# A nanobody against a general stress protein from Bacillaceae

The starting design was a nanobody (VHH) of 114 residues, set against a patch of loops and helices on a general stress protein from Bacillaceae. None of the binders described here was made or assayed, and their structures and binding outcomes were all computed.

Target sequence: MNIQQLQSQKDFEQALETNEQFFLLKHSLTCPISSTAKQAYERFAETTRTPTYILHVQEARDLSQQIANSHDVKHESPQILQFKDHEVVWHTSHWNITPDSLERADDQS

Starting nanobody sequence: QVQLVESGGGLVQAGGSLRLSCAASGSDEPIDYTGWYRQAPGKQRELVAAISSGDSIKYADSVKGRFTLSRDNAKNTVYLQMNSLKPEDTAVYYCNVEAWDSYWGQGTQVTVSS

Predicted structure:
């Protein structure tokens, strides 16, 4: 329902501590493909029970790099990461971010 | 900063072919994807084709089977081969490179006459 924005490593660590599972969208404010992915994510957030987070790549570059380094997932934008028990268990990017792919990832958790 | 040089546009009769080029230079940023967009008068800019750094390619439905996107990494250049051109393909075509920031070319006019 509500997509929560992460801006710092502290915000991300709190998301990990609060939730056993969540989704994070790395969103580029200026990229047309990222805008389309965000619309799909917003629709997904309306129906899922799983917490949904977003970061804006231009505003949270350090956080985005720290997540990529810590979890060995190459930074991409747009990119969806699914966290479970503090680990990335699924990720996808660009034109593969669709309501169907998000729903399938959610169902398999 | 990324500098983009677009070339290959022009006027062509319907059924003809053109090849667009987008050469990227001057960037230390890792490139996420490169793509072509187009904008016809009075219409929204739309994606034509894009290629990710991992060689995944997306085409708009309206150009599938007629346009082919390819990349030459030695030249840092992405090519859009446009075959079987239709008057509906008339637009300004823009190269787009996405990294941490978004970079856009100046646009090149493609005009397809009947």
């Amino acid at each position: 329902m509500n997509i929560q924005q992460l801006q710092s490593q502290k915000d991300f660590e709190q998301a990990l501590e609060t939730n056993e599972q969540f989704f994070l969208l790395k969103h580029s404010l200026t990229c047309p493909i990222s805008s389309t992915a965000k619309q799909a994510y917003e629709r997904f957030a309306e129906t899922t029970r799983t917490p949904t987070y977003i970061l804006h790549v231009q505003e949270a570059r350090d956080l985005s790099q720290q997540i990529a380094n810590s979890h060995d997932v190459k930074h991409e934008s747009p990119q969806i990461l699914q966290f479970k028990d503090h680990e990335v268990v699924w990720h996808t990017s660009h034109w593969n971010i669709t309501p169907d792919s998000l729903e399938r990832a959610d169902d398999q958790s | 900063q990324v500098q983009l040089v677009e070339s290959g546009g022009g006027l062509v009769q319907a059924g003809g072919s053109l090849r667009l080029s987008c050469a990227a230079s001057g960037s230390d940023e890792p490139i996420d994807y490169t793509g072509w967009y187009r904008q016809a008068p009075g219409k929204q800019r739309e994606l034509v084709a894009a290629i990710s750094s991992g060689d995944s390619i997306k085409y708009a439905d309206s150009v599938k089977g007629r346009f082919t996107l390819s990349r030459d990494n030695a030249k840092n250049t992405v090519y859009l081969q446009m075959n079987s051109l239709k008057p509906e393909d008339t637009a300004v075509y823009y190269c787009n490179v996405e990294a941490w920031d978004s970079y856009w070319g100046q646009g090149t006019q493609v005009t397809v006459s009947s």

Residues are numbered sequentially along each chain, not by an antibody scheme.

All three binding loops reached the target. In CDR1, D32 hydrogen-bonded to target H94 and the backbone of target S77, while Y33 lay against target C31, I33 and H94. In CDR2, A50, S52, S56 and K58 gathered around target W95, and S53 hydrogen-bonded to target K74. In CDR3, E98 met target C31, S102 hydrogen-bonded to target T30, and W100 rested on target V57, R61, S64, Q65 and H75. Framework residues Y37 and W104 leaned on target P32.

Each trial edited the best design so far, called the incumbent.

## Trial 1: I51P

With I51P in CDR2, the nanobody was predicted to bind far more weakly, and the edit was dropped. The isoleucine had only grazed target W95, and the proline variant could not be placed on the target with confidence. Proline restricts the backbone and lacks an amide hydrogen, so it may have disturbed the strand that supports CDR2.

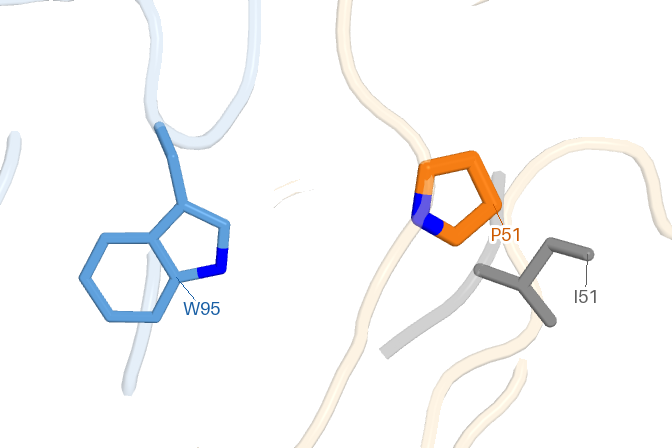
Binder edit I51P beside target W95, with the old side chain in gray, the new one in orange and the target residue in blue. Only one of the repeated predictions is pictured each time, with dashes for its possible hydrogen bonds; the text goes by what most predictions agree on, which may be fewer bonds.

## Trial 2: S53Q

The CDR2 edit S53Q left predicted affinity essentially unchanged, and the serine stayed. Its hydrogen bond to target K74 gave way to a glancing contact from glutamine. That bond was probably worth little, as is common where water can satisfy both partners.

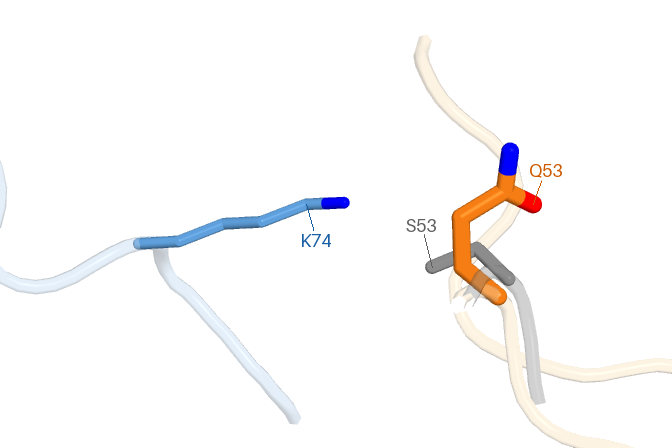
Binder edit S53Q with target K74.

## Trial 3: S52M

Predicted binding was weaker after S52M in CDR2, so the incumbent stood. Like serine, methionine lay against target W95, but binder S56 lost its hydrogen bond to that residue. New CDR3 contacts with target T30 and Q58 did not compensate. The long, nonpolar side chain may have fitted poorly in this part of the loop.

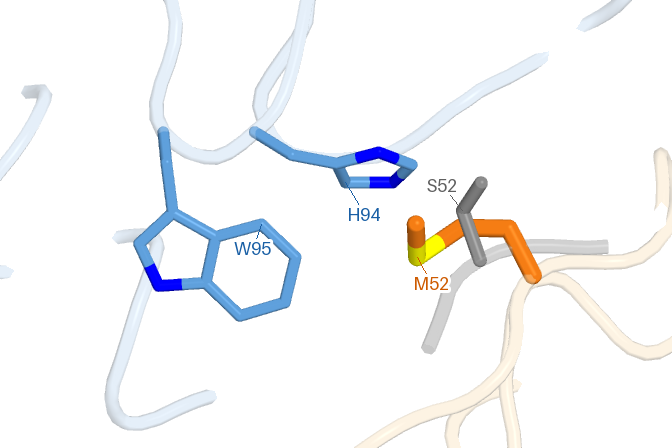
Binder edit S52M with target H94 and W95.

## Trial 4: A50V

A50V, at the start of CDR2, ranked about level with the incumbent and was not kept. Valine retained the contact with target W95 and also reached target I33, as did binder L47. Meanwhile, target W95 lost its packing with binder S52 and its hydrogen bond with binder S56. The gains and losses plausibly cancelled.

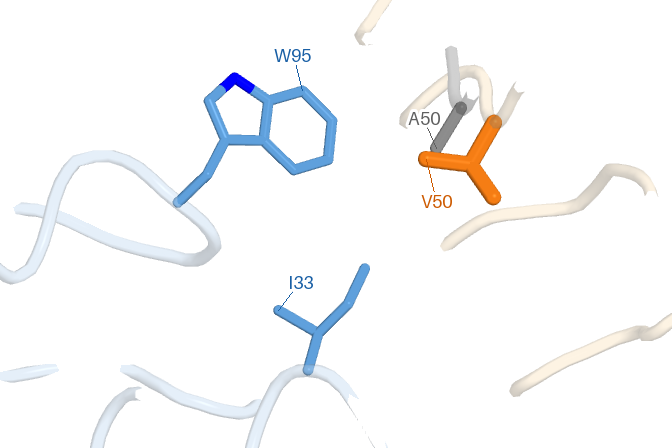
Binder edit A50V with target I33 and W95.

## Trial 5: S56D

With S56D in CDR2, the nanobody was predicted to bind more tightly, and it became the incumbent. Serine had offered a hydrogen bond to target W95. Aspartate preserved that bond, settled against the tryptophan and also hydrogen-bonded to target N96. A carboxylate accepts hydrogen bonds through both oxygens, which likely suited the neighboring indole and amide donors.

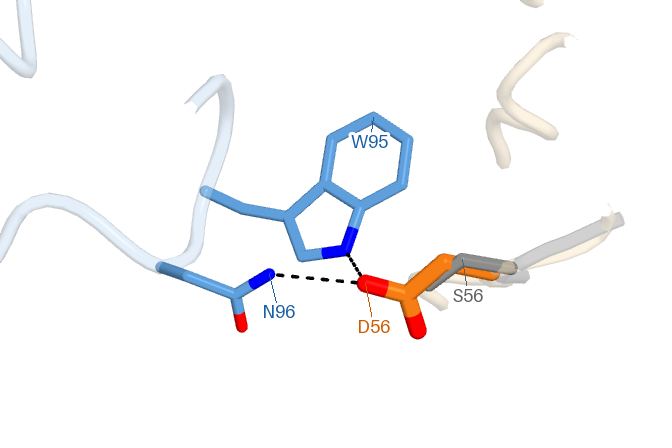
Binder edit S56D with target W95 and N96.

## Trial 6: W100L

Predicted affinity decreased with W100L in CDR3, and tryptophan was retained. Its broad ring had covered target V57, R61, S64, Q65 and H75, whereas leucine was left with a backbone hydrogen bond to target R61. Binder S102 also lost its bond to target T30. Hydrophobic character alone apparently could not replace a large, flat surface.

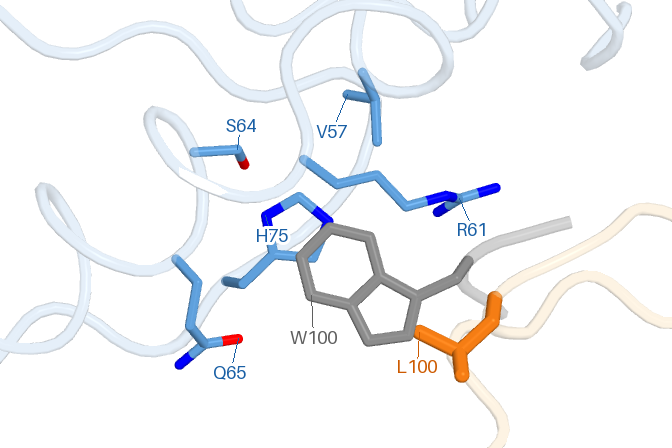
Binder edit W100L with target V57, R61, S64, Q65 and H75.

## Trial 7: I51T

The CDR2 edit I51T ranked lower and was set aside. Both side chains merely brushed target W95, although the adjacent binder S52 no longer rested against it. Taken with the proline result, this suggested that isoleucine served the nanobody's own structure, holding the loop in a way that a smaller, polar residue could not.

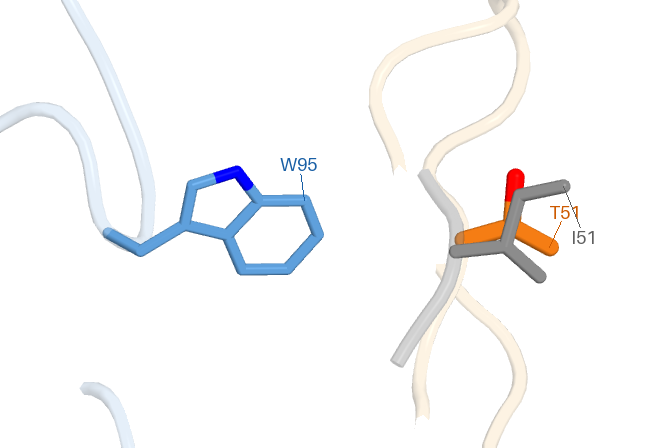
Binder edit I51T with target W95.

## Trial 8: K58G

K58G, at the end of CDR2, made predicted binding weaker and was not carried forward. Lysine had lain against target W95, which glycine hardly reached. The methylene groups of lysine can cover an aromatic ring, and losing that cover was the likely cost, perhaps along with added backbone flexibility.

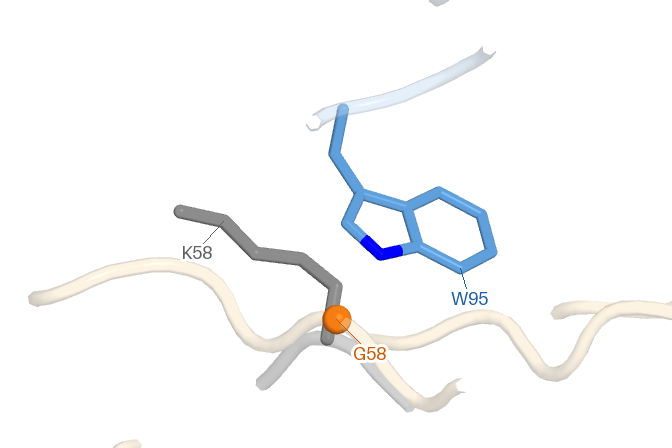
Binder edit K58G with target W95.

## Trial 9: I57V

After I57V in CDR2, predicted binding was much the same, and the incumbent remained. Neither residue made more than marginal contact with target W95, so trimming a carbon changed little at the interface.

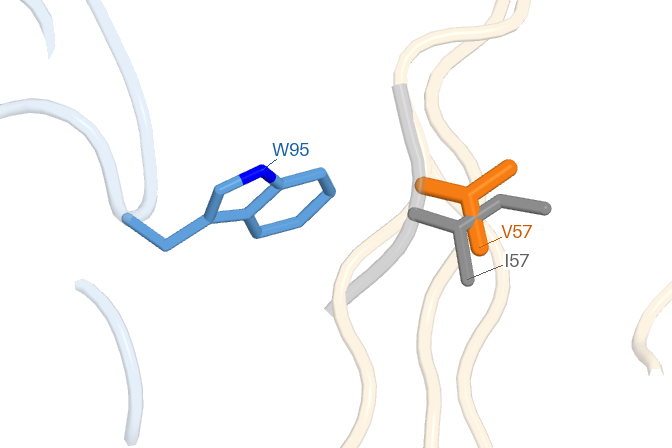
Binder edit I57V with target W95.

## Trial 10: W100S

The design carrying W100S in CDR3 was predicted to bind more weakly and was discarded. As with leucine, the packing across the patch around target R61 vanished, leaving a backbone hydrogen bond to that arginine, and binder S102 lost its bond to target T30. Similar results from a polar and a nonpolar replacement pointed to the missing ring as the cause.

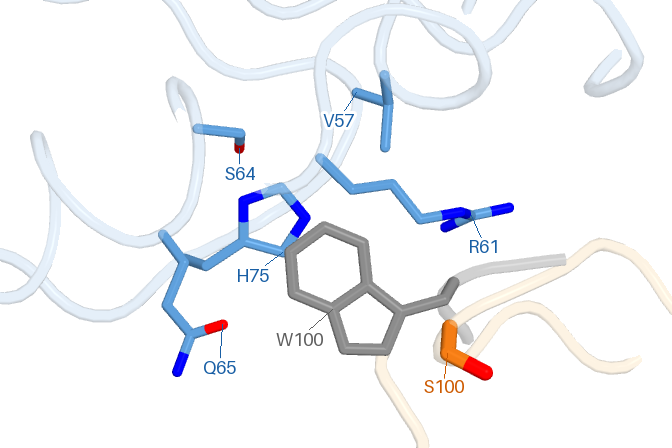
Binder edit W100S with target V57, R61, S64, Q65 and H75.

## Trial 11: D56Y

Predicted affinity decreased sharply with D56Y in CDR2, so aspartate stayed. Tyrosine still lay against target W95 but hydrogen-bonded to neither it nor target N96, and binder S52 lost its packing on the tryptophan. Across serine, aspartate and tyrosine, the position seemed to reward a compact acceptor able to reach both target residues.

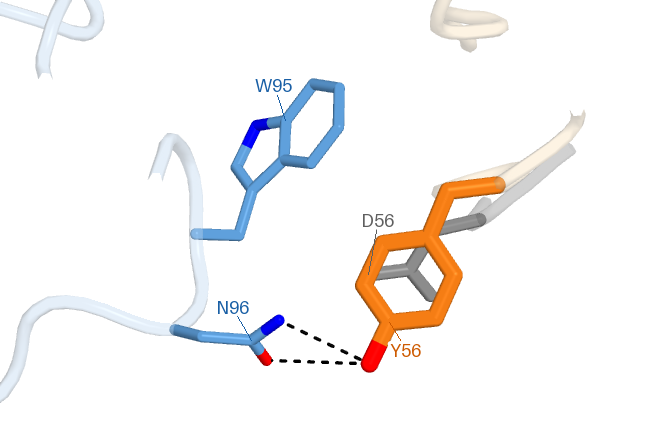
Binder edit D56Y with target W95 and N96.

## Trial 12: S52N, K58Y and A99L

S52N and K58Y in CDR2 were combined with A99L in CDR3, and predicted binding was stronger. All three entered the incumbent. Asparagine kept serine's contact with target W95 and added both packing and a hydrogen bond with target H94. Tyrosine took over from lysine against target W95, while neither alanine nor leucine at binder position 99 touched the target consistently.

Elsewhere, binder E29 formed a salt bridge with target R61, and target T30 gained a hydrogen bond from binder D101 and packing from binder S102. A short amide beside histidine and an aromatic ring beside tryptophan were both chemically reasonable, but no edit was tried alone, so none could be given the credit.

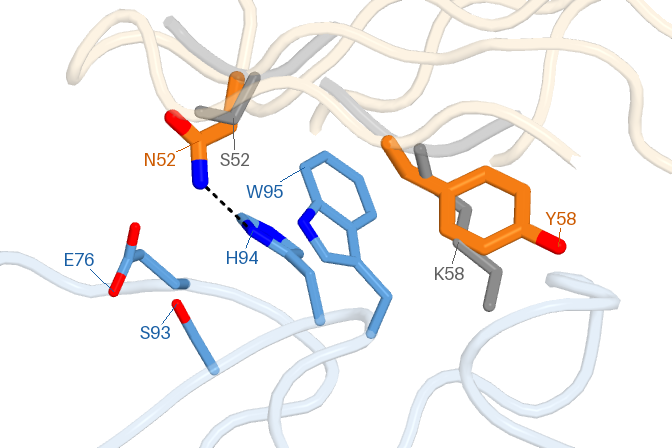
Binder edits S52N and K58Y with target E76, S93, H94 and W95.

## Trial 13: D32Q

D32Q in CDR1 ranked far lower and was rejected. Aspartate had sat close to the like charge of target E76, a repulsion that a neutral amide would remove. Glutamine hydrogen-bonded to the backbone of target H75 and S77 and still touched target E76, but it lost both the packing and the hydrogen bond with target H94. That hold on the histidine apparently outweighed any penalty from the nearby charge.

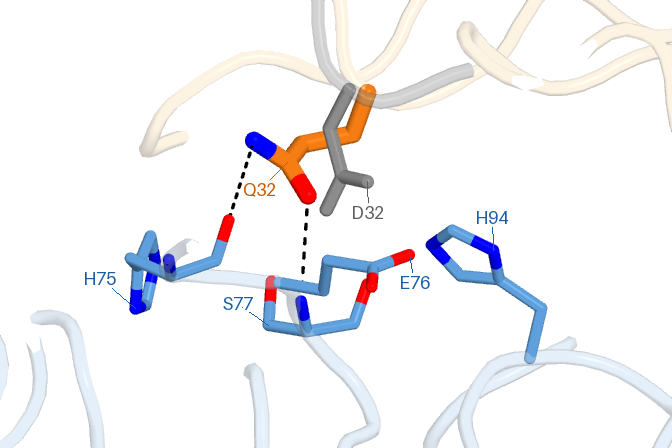
Binder edit D32Q with target H75, E76, S77 and H94.

## Trial 14: W100K

With W100K in CDR3, predicted binding was far weaker, and the incumbent was unchanged. Of the patch that tryptophan had covered, lysine engaged only target R61, through packing and a backbone hydrogen bond. That arginine switched its salt bridge from binder E29 to binder D101, which lost its bond to target T30. A new contact between binder Y33 and target W95 did not make up the difference. Placing a positive charge beside arginine may have compounded the loss of the ring.

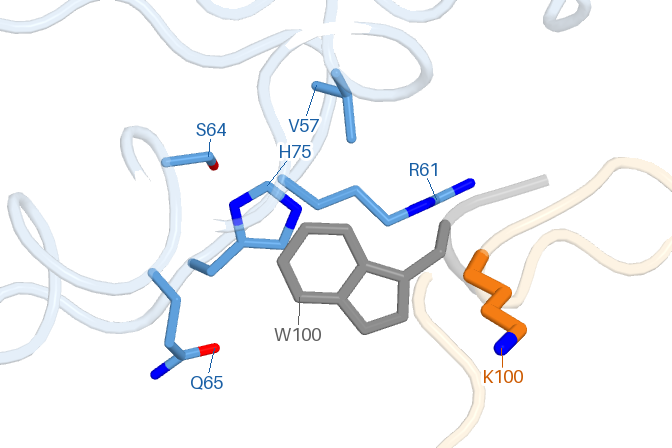
Binder edit W100K with target V57, R61, S64, Q65 and H75.

## Trial 15: Y33I

Predicted affinity increased greatly with Y33I in CDR1, and this design became the incumbent. Tyrosine had contacted target C31, I33 and H94. Isoleucine kept only the last two, and binder D101 lost its hydrogen bond to target T30. These contacts did not explain the gain, though a compact, branched side chain may have fitted the space with less strain.

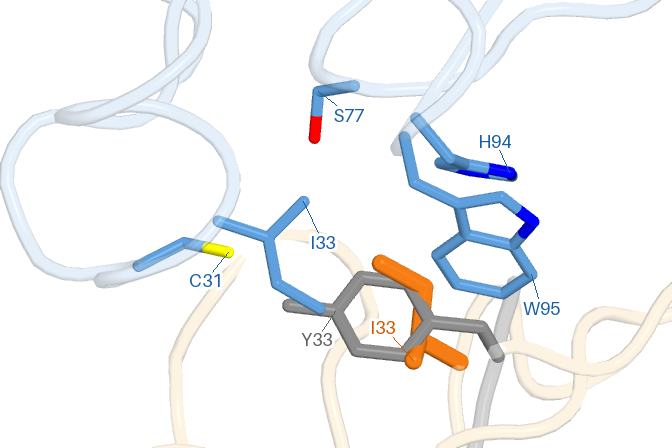
Binder edit Y33I with target C31, I33, S77, H94 and W95.

## Trial 16: E98M

The CDR3 edit E98M gave weaker predicted binding, and glutamate was kept. Methionine maintained the contact with target C31 and extended to target S28, but binder S102 lost a hydrogen bond to target T30. A nonpolar side chain may have been a poor partner for this hydroxyl-rich target loop.

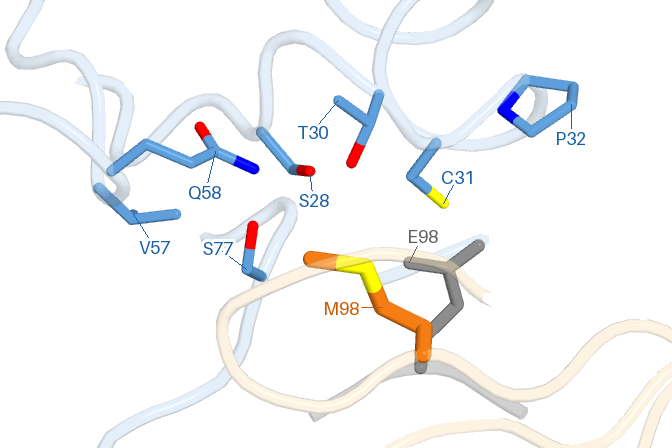
Binder edit E98M with target residues including S28, T30, C31 and P32.

## The final design

The best design was the one from trial 15, which carried Y33I, S52N, S56D, K58Y and A99L. It was predicted to bind far more tightly than the starting nanobody, and its interface was modelled with confidence.

Final nanobody sequence: QVQLVESGGGLVQAGGSLRLSCAASGSDEPIDITGWYRQAPGKQRELVAAINSGDDIYYADSVKGRFTLSRDNAKNTVYLQMNSLKPEDTAVYYCNVELWDSYWGQGTQVTVSS

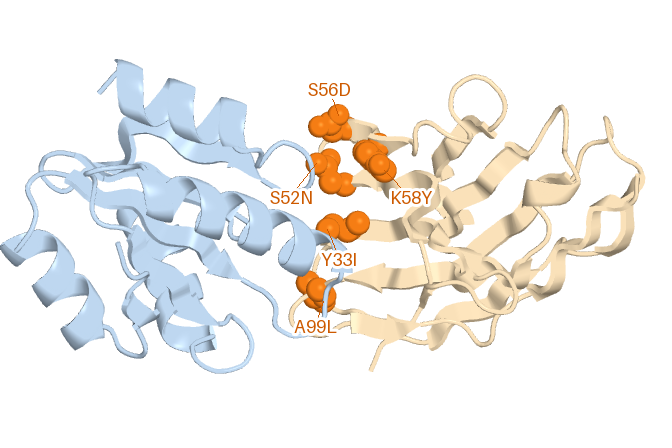
The final complex, with the target in pale blue, the binder in pale orange and the side chains that differ from the start as orange spheres.

## What the target wants from a binder

The predictions favored a close fit around target H94 and W95. Aspartate was preferred at binder position 32, where it bonded to target H94 despite the nearby negative charge, and at position 56, where it linked target W95 and N96. At binder position 33, against target I33 and H94, isoleucine was strongly preferred to tyrosine. Binder N52 and Y58 completed this surface, although their support came only as a group with L99.

In CDR3, the predictions favored the broad ring of W100 on the patch around target R61, and glutamate over methionine at position 98, with the bond from binder S102 to target T30 intact. Binder I51 appeared to be needed for structural support, while the modest edits at positions 50, 53 and 57 made little difference.

The binder changes to avoid, by these predictions, were proline or threonine at 51, methionine at 52 or 98, glutamine at 32, tyrosine at 56, glycine at 58, and smaller, nonaromatic residues at 100, especially lysine.